Scientist: The target is a DUF4783 domain-containing protein from a Flavobacteriales bacterium: MKLTITIFLLSISAFFFNPFPENDIFSNAFKTGNAKEISKYFGNSVDLNIPGSEGVYSKAQAEQILKDFFTKNTTKSYSSLHNGTSKDSHYAIGSLITAKGTFRTYVLYKKEGANITIQELRLEQE

The starting binder is a nanobody, numbered sequentially along its chain: QVQLVESGGGLVQVGGSLRLSCVVSGSVDDIMLMGWYRQAPGKRREMVADILEDGKTDYAGSVKGRFTISRDNAKKTSYLQMNNVKPEDTGVYYCRLAYDGAYWGQGTQVTVSS

Co-folded model of the target and the binder:
């Protein structure tokens, strides 16, 4: 029957689709409120704009600020809205829904081969 | 190299209108995001509006319905049309650019008076 071939082809199609858009690197961390996972991509300093904290911070300071944010704003969901690229620079925009409100996320990062470095992270309340 | 020049700031009466412009100069192509931020005295810098390379826009809730961002990619220019301005719109307005990094203008003062 024709139905058997269709089911087999769908299984093969799922096997060949394994996209890794740049936003996926941050999406799981945002969805789970995992500041440590995001901070793996911080350079020695990062431009951070999170409610109550704006400026250039060390990696350790930025991780703590982001951790405090997720503690105060329990994540409910995250969705990617846009990705842009210019040369080795990338810009990822998403929507982070938390128990205390919705934030638009902005991540400016460089990708050089497998090396990803966040230059700027912004959380703007909508 | 890359420079952002804001213009159009000044004094405006409550309920009035003002149009800000930001011209990008230098060897620049494929600008990912152009935007406007503002900072009132004693307050943190806050997002006002963004416009992406595909024309999609986003606005702060406090300005939605009153402000309109647009961009002219050929002129490397963004515009912020400010309508029905309120006292809380007073501040320094900064042009922002995301390209091969993040860039900021020097700012232009907007003062809303009664």
């Amino acid at each position: 029957m024709k139905l058997t071939i269709t089911i087999f082809l769908l299984s093969i199609s799922a096997f060949f689709f394994n996209p890794f858009p740049e936003n996926d690197i941050f999406s799981n961390a945002f969805k789970t409120g995992n500041a440590k996972e995001i901070s793996k991509y911080f350079g020695n300093s990062v431009d951070l704009n999170i409610p109550g904290s704006e400026g250039v911070y060390s990696k350790a300071q930025a991780e703590q600020i982001l951790k405090d944010f997720f503690t105060k704003n329990t994540t409910k969901s995250y969705s990617s809205l846009h990705n842009g690229t210019s040369k080795d620079s990338h810009y990822a925009i998403g929507s982070l829904i938390t128990a205390k409100g919705t934030f638009r996320t902005y991540v400016l990062y460089k990708k050089e081969g497998a090396n990803i470095t966040i230059q700027e992270l912004r959380l703007e309340q909508e | 190299q890359v420079q952002l020049v804001e213009s159009g700031g000044g004094l405006v009466q409550v309920g009035g209108s003002l149009r800000l412009s930001c011209v990008v100069s230098g060897s620049v192509d494929d600008i990912m995001l152009m935007g406007w931020y503002r900072q009132a005295p004693g307050k943190r810098r806050e997002m006002v509006a963004d416009i992406l390379e595909d024309g999609k826009t986003d606005y702060a809730g406090s300005v939605k319905g009153r402000f309109t961002i647009s961009r002219d990619n050929a002129k490397k220019t963004s515009y912020l049309q400010m309508n029905n301005v309120k006292p809380e719109d007073t501040g320094v307005y900064y042009c922002r650019l995301a390209y091969d990094g993040a860039y900021w203008g020097q700012g232009t003062q907007v003062t809303v008076s009664s």

Where does it sit?

Colleague: Mostly on the target's strands. The binder's CDR1 residue Met32 lies against target Gly84, Thr85, Ser86, Ser89, His90 and Tyr91. CDR2 meets target His82, Ile93 and Arg104, while CDR3 reaches Tyr91 and Glu120. All structures and outcomes here are computed, and none has been measured.

Scientist: Where does D100N land relative to the baseline, our best design so far?

Colleague: Below it, in the prediction. Binder Asp100, in CDR3, hydrogen-bonds through its backbone to target Ser89, and the variant has no reliable pose. Asparagine keeps that backbone, so the lost charge may matter, perhaps because target lysines lie nearby.

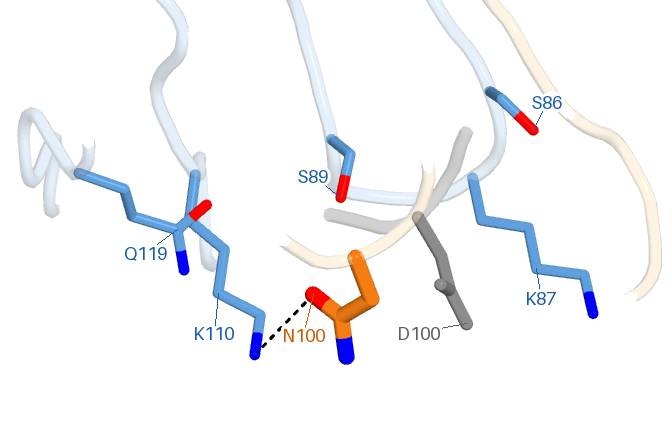
D100N near target Lys87, Ser89 and Lys110, with the old side chain gray, the new one orange and target residues blue. Dashes in these pictures mark polar contacts in a single prediction; some don't hold up in repeat predictions, and the text doesn't count them.

Scientist: Do M32N, L33I and L52I together strengthen binding?

Colleague: No, predicted binding gets much weaker. In the baseline, binder Met32 and Leu33 share target Tyr91, and CDR2's Leu52 touches target His82 and Ile93. The variant cannot be placed with confidence, and the mutations' effects can't be separated.

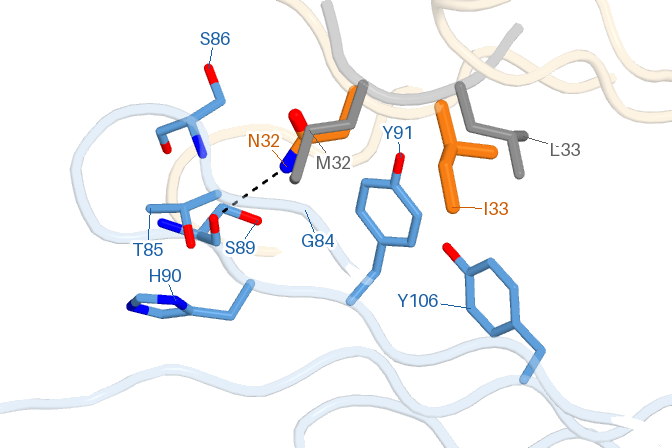
M32N and L33I beside target Ser86, His90 and Tyr91.

Scientist: If M32T were the only difference, would binding remain the same?

Colleague: No, it is predicted to fall sharply, with no dependable pose. Short, branched threonine probably cannot cover the stretch from target Gly84 to Tyr91 as long, flexible methionine does.

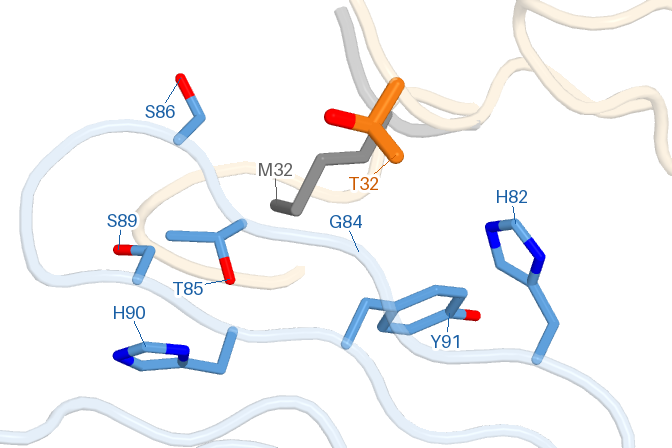
M32T laid onto the earlier design's pose, near target Thr85, Ser89 and Tyr91.

Scientist: Does R96Q favour or disfavour binding?

Colleague: It strongly disfavours predicted binding. Binder Arg96, in CDR3, hydrogen-bonds to target Tyr91 and forms a salt bridge with Glu120. Neutral glutamine leaves the pose uncertain, suggesting that these bonds outweigh any repulsion from nearby target Arg122.

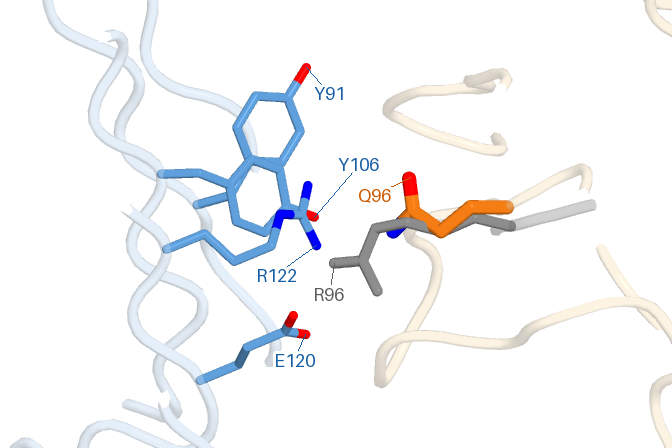
R96Q among target Tyr91, Glu120 and Arg122.

Scientist: How would you characterise A98V?

Colleague: Favourable: predicted binding improves. This CDR3 position rests against target Tyr91 before and after, and valine plausibly offers the ring more nonpolar surface. The mutation joins the baseline.

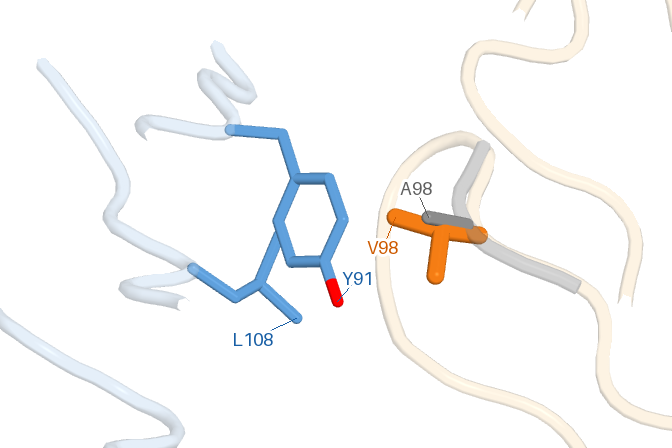
A98V beside target Tyr91 and Leu108.

Scientist: Where does E53Q land?

Colleague: Below the baseline, as modelled. Binder Glu53, in CDR2, hydrogen-bonds to target His82, whereas glutamine finds no lasting partner. Binder Tyr37 and Tyr99 also lose their bonds to target Arg122 and Lys87, so the cost may extend beyond the mutated position.

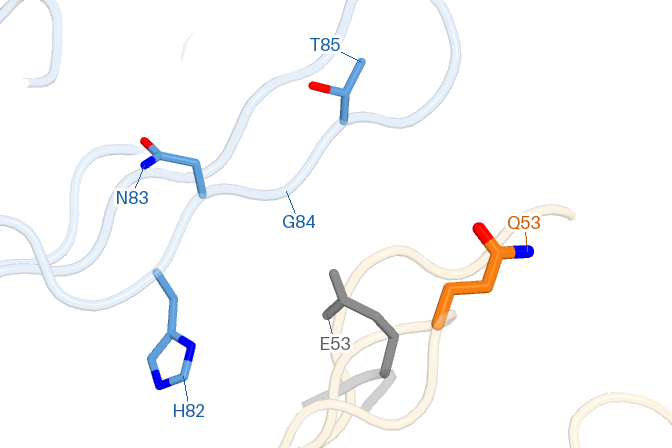
E53Q near target His82, Asn83 and Thr85.

Scientist: Does D30R strengthen binding?

Colleague: No, predicted binding gets weaker. In CDR1, arginine keeps aspartate's backbone bond to target Ser86 and adds a hydrogen bond to the Thr85 backbone. But binder Met32 leaves target His90, and Glu53 releases target His82. The new bond apparently doesn't repay those losses.

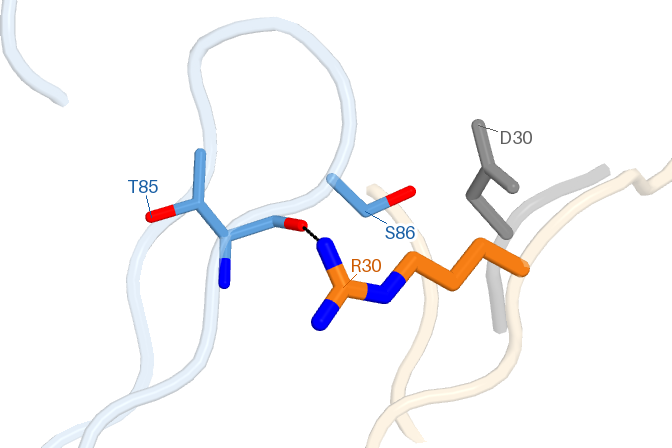
D30R beside target Thr85 and Ser86.

Scientist: With D30R, K56R and Y99L together, would binding remain the same?

Colleague: No, a large decrease is predicted, and the pose is unresolved. In the baseline, CDR2's Lys56 only grazes target Leu81, while CDR3's Tyr99 lies against target Lys87 and hydrogen-bonds to it. Leucine lacks tyrosine's hydroxyl, but D30R already hurts alone, so I can't apportion the drop.

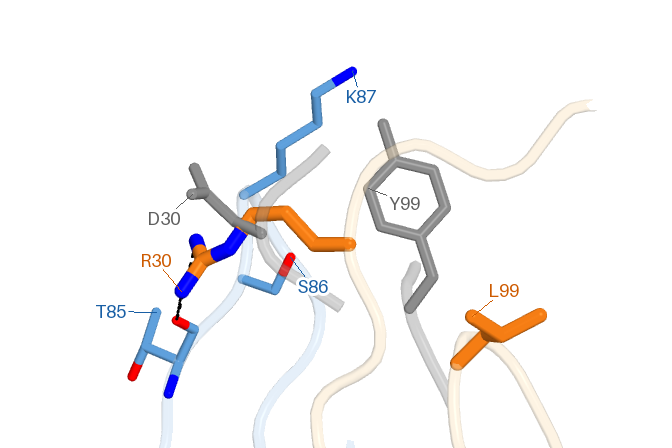
Y99L and D30R near target Thr85, Ser86 and Lys87.

Scientist: Do D30N, V98I and D100W favour or disfavour binding?

Colleague: They strongly disfavour it in the model, which finds no convincing pose. Beforehand, binder Asp30 bonds through its backbone to target Ser86, Asp100 does likewise to Ser89 and Lys110, and Val98 touches Tyr91. Crowding or lost negative charge could be responsible.

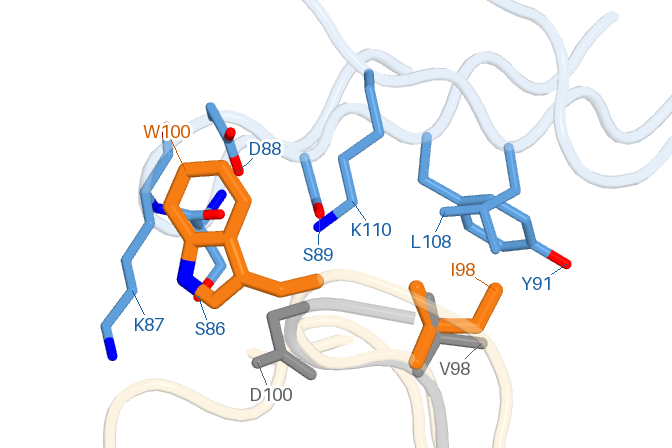
D100W and V98I laid onto the earlier design's pose, near target Ser89, Tyr91 and Lys110.

Scientist: How would you characterise M32A, R96K and V98P together?

Colleague: Very unfavourable: predicted binding suffers badly, and no trustworthy pose emerges. Alanine removes most of the side chain covering target Gly84 to Tyr91. Lysine keeps the charge facing target Glu120 but shortens its reach, and proline constrains the backbone beside Tyr91. Any of these could contribute.

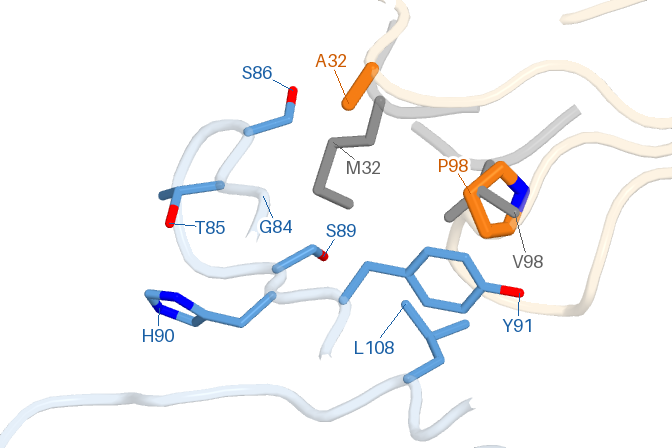
M32A and V98P laid onto the earlier design's pose, near target Ser86, Tyr91 and Leu108.

Scientist: Where does L33G land?

Colleague: Far below the baseline, by prediction, without a settled pose. Glycine removes the binder side chain resting on target Tyr91 and may also loosen CDR1 right beside Met32.

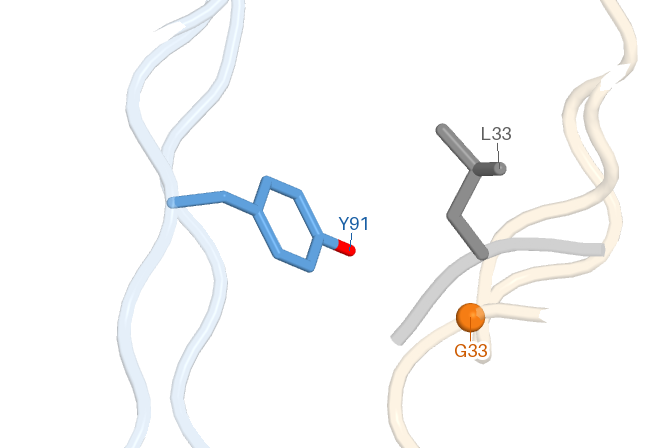
L33G beside target Tyr91.

Scientist: Does L52P strengthen binding?

Colleague: Yes, it strengthens predicted binding and is carried forward. Proline keeps leucine's contact with target His82 but gives up Ile93. In the binder's framework, Tyr37 switches from target Arg122 to Glu124, and Met47 gains target Arg104. Meanwhile, binder Glu53 releases His82 and Val98 leaves Tyr91. Proline may shape CDR2 so that the nanobody seats better overall.

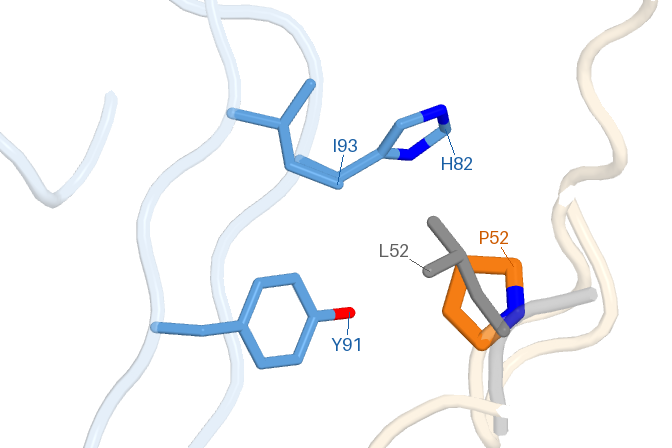
L52P near target His82, Tyr91 and Ile93.

Scientist: With D30G, E53Q and Y99A together, would binding remain the same?

Colleague: No, it is predicted to rise greatly, making this the new baseline. Binder Gly30 only brushes target Ser86, where aspartate had a backbone bond. Ala99 skims target Ser89, much as tyrosine by now skimmed Lys87 and Ser89. Binder Asp54 gains a hydrogen bond to target His82. These contacts hardly explain so large a gain, and no single mutation can take the credit.

Scientist: But doesn't E53Q hurt on its own?

Colleague: It does in the earlier step, where Glu53 has a bond to lose. After L52P, neither residue has a steady target contact there, which may remove the penalty.

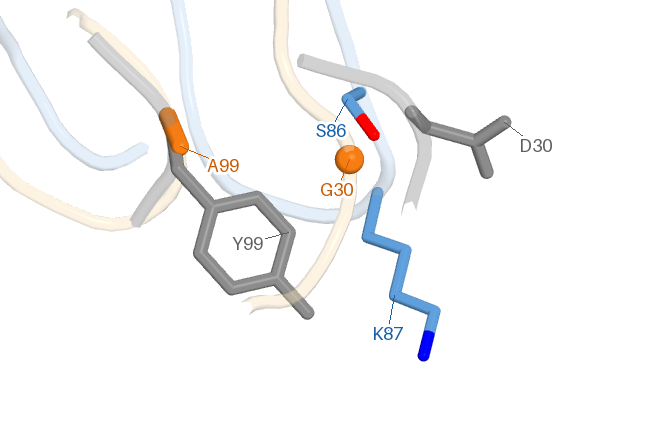
Y99A and D30G near target Ser86 and Lys87.

Scientist: Does D58L favour or disfavour binding?

Colleague: Neither, in the prediction, so the baseline keeps Asp58. This CDR2 position trades a salt bridge with target Arg104 for nonpolar contact with Ile93, and the two seem roughly to balance.

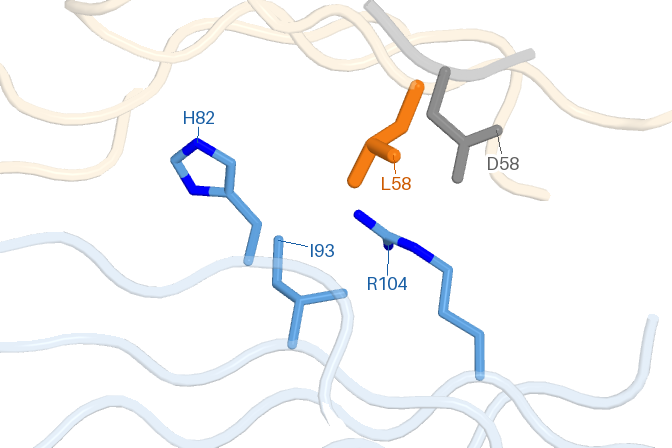
D58L near target His82, Ile93 and Arg104.

Scientist: How would you characterise M32L, P52L and K56S together?

Colleague: Unfavourable: predicted binding suffers. Binder Leu32 covers much of methionine's patch, gaining target Gly84 but losing Ser86. Leu52 regains target Ile93, and Ser56 drops lysine's faint contact with Leu81 and His82. Although binder Val98 picks up target Tyr91 and Leu108, Asp50 loses its salt bridge to Arg104 and Asp54 its bond to His82. Undoing the helpful proline is a plausible cause, though it isn't isolated here.

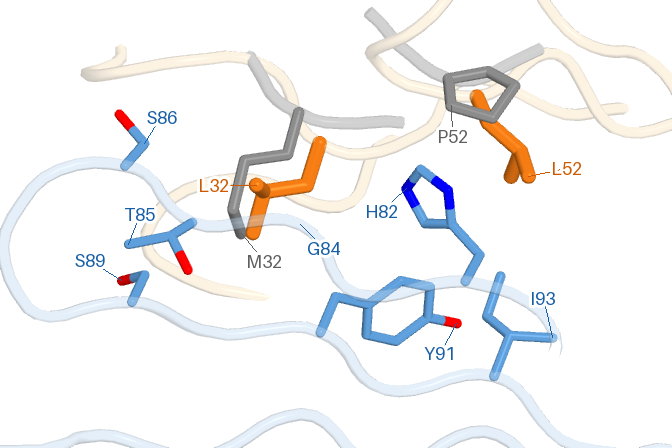
M32L and P52L near target His82, Tyr91 and Ile93.

Scientist: Where does the variant with L33M, D58L and A102H land?

Colleague: Far below the baseline in the model. Binder Met33 still touches target Tyr91, and Leu58 again swaps Arg104 for Ile93. In CDR3, Ala102 hardly reaches target Leu108 and Glu120, whereas histidine presses against both and hydrogen-bonds to target Asp47. Yet binder Tyr37 shifts from Glu124 back to Arg122, and Asp50 loses Arg104. Since D58L is neutral alone, I suspect the other mutations or the combination.

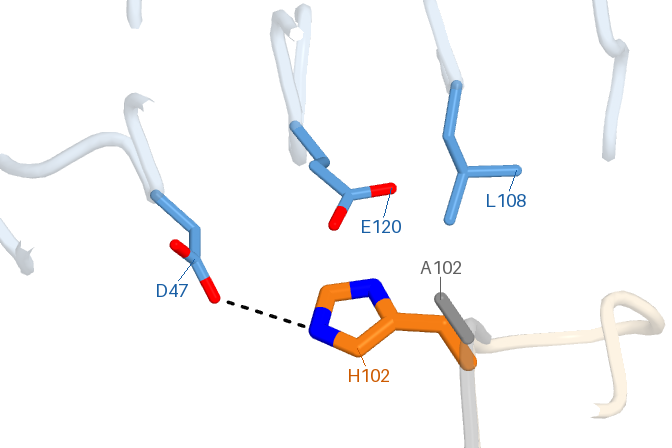
A102H among target Asp47, Leu108 and Glu120.

Scientist: Does K56S alone strengthen binding?

Colleague: No, predicted binding stays about the same, and the baseline stands. Lysine only grazes target Leu81 and His82, so serine's lack of contact seems to cost little. That points to M32L, P52L or their combination in the earlier decline.

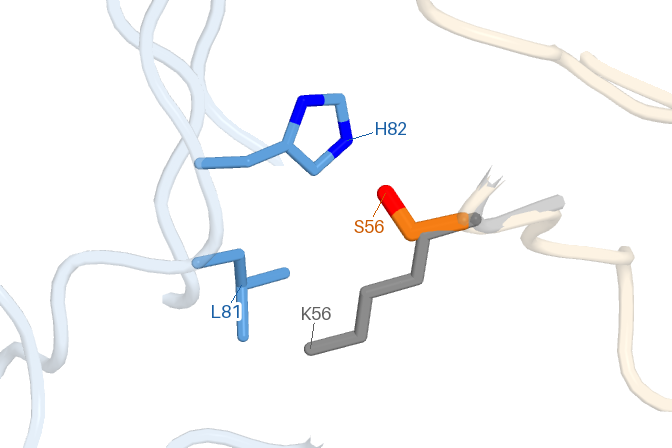
K56S near target Leu81 and His82.

Scientist: Which design comes out best overall?

Colleague: The one carrying D30G, L52P, E53Q, A98V and Y99A. It has a confidently modelled interface and is predicted to bind far better than the start: QVQLVESGGGLVQVGGSLRLSCVVSGSVDGIMLMGWYRQAPGKRREMVADIPQDGKTDYAGSVKGRFTISRDNAKKTSYLQMNNVKPEDTGVYYCRLVADGAYWGQGTQVTVSS

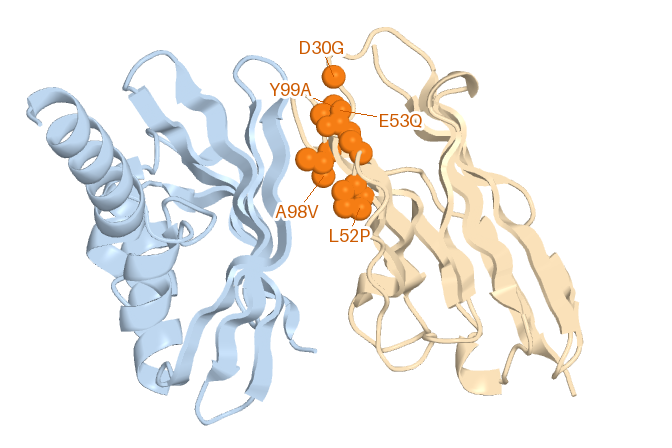
The whole final complex, with the target pale blue, the binder pale orange and side chains that differ from the start as orange spheres.

Scientist: So what does this target want from a binder?

Colleague: The predictions favour nonpolar cover around target Tyr91, supplied by the binder's long Met32 and its neighbour Leu33. They favour complementary charges too: binder Arg96 against target Glu120, Asp29 against Lys87, and Asp50 and Asp58 against Arg104, although leucine serves about equally at 58.

At target His82, the preferred arrangement is binder Pro52 beside a hydrogen-bonding Asp54. The framework contributes as well, with Tyr37 on target Glu124, Met47 on Arg104 and Trp104 on Arg122. Valine at binder position 98 helps when introduced, though its Tyr91 contact later fades. Small residues at 30 and 99 are favoured as a package with Gln53, and position 56 tolerates serine.

The predictions argue against shrinking binder Met32 or Leu33, neutralising Arg96 or Asp100, or putting arginine at 30. They also caution against chasing an extra local contact when established ones elsewhere are lost in exchange.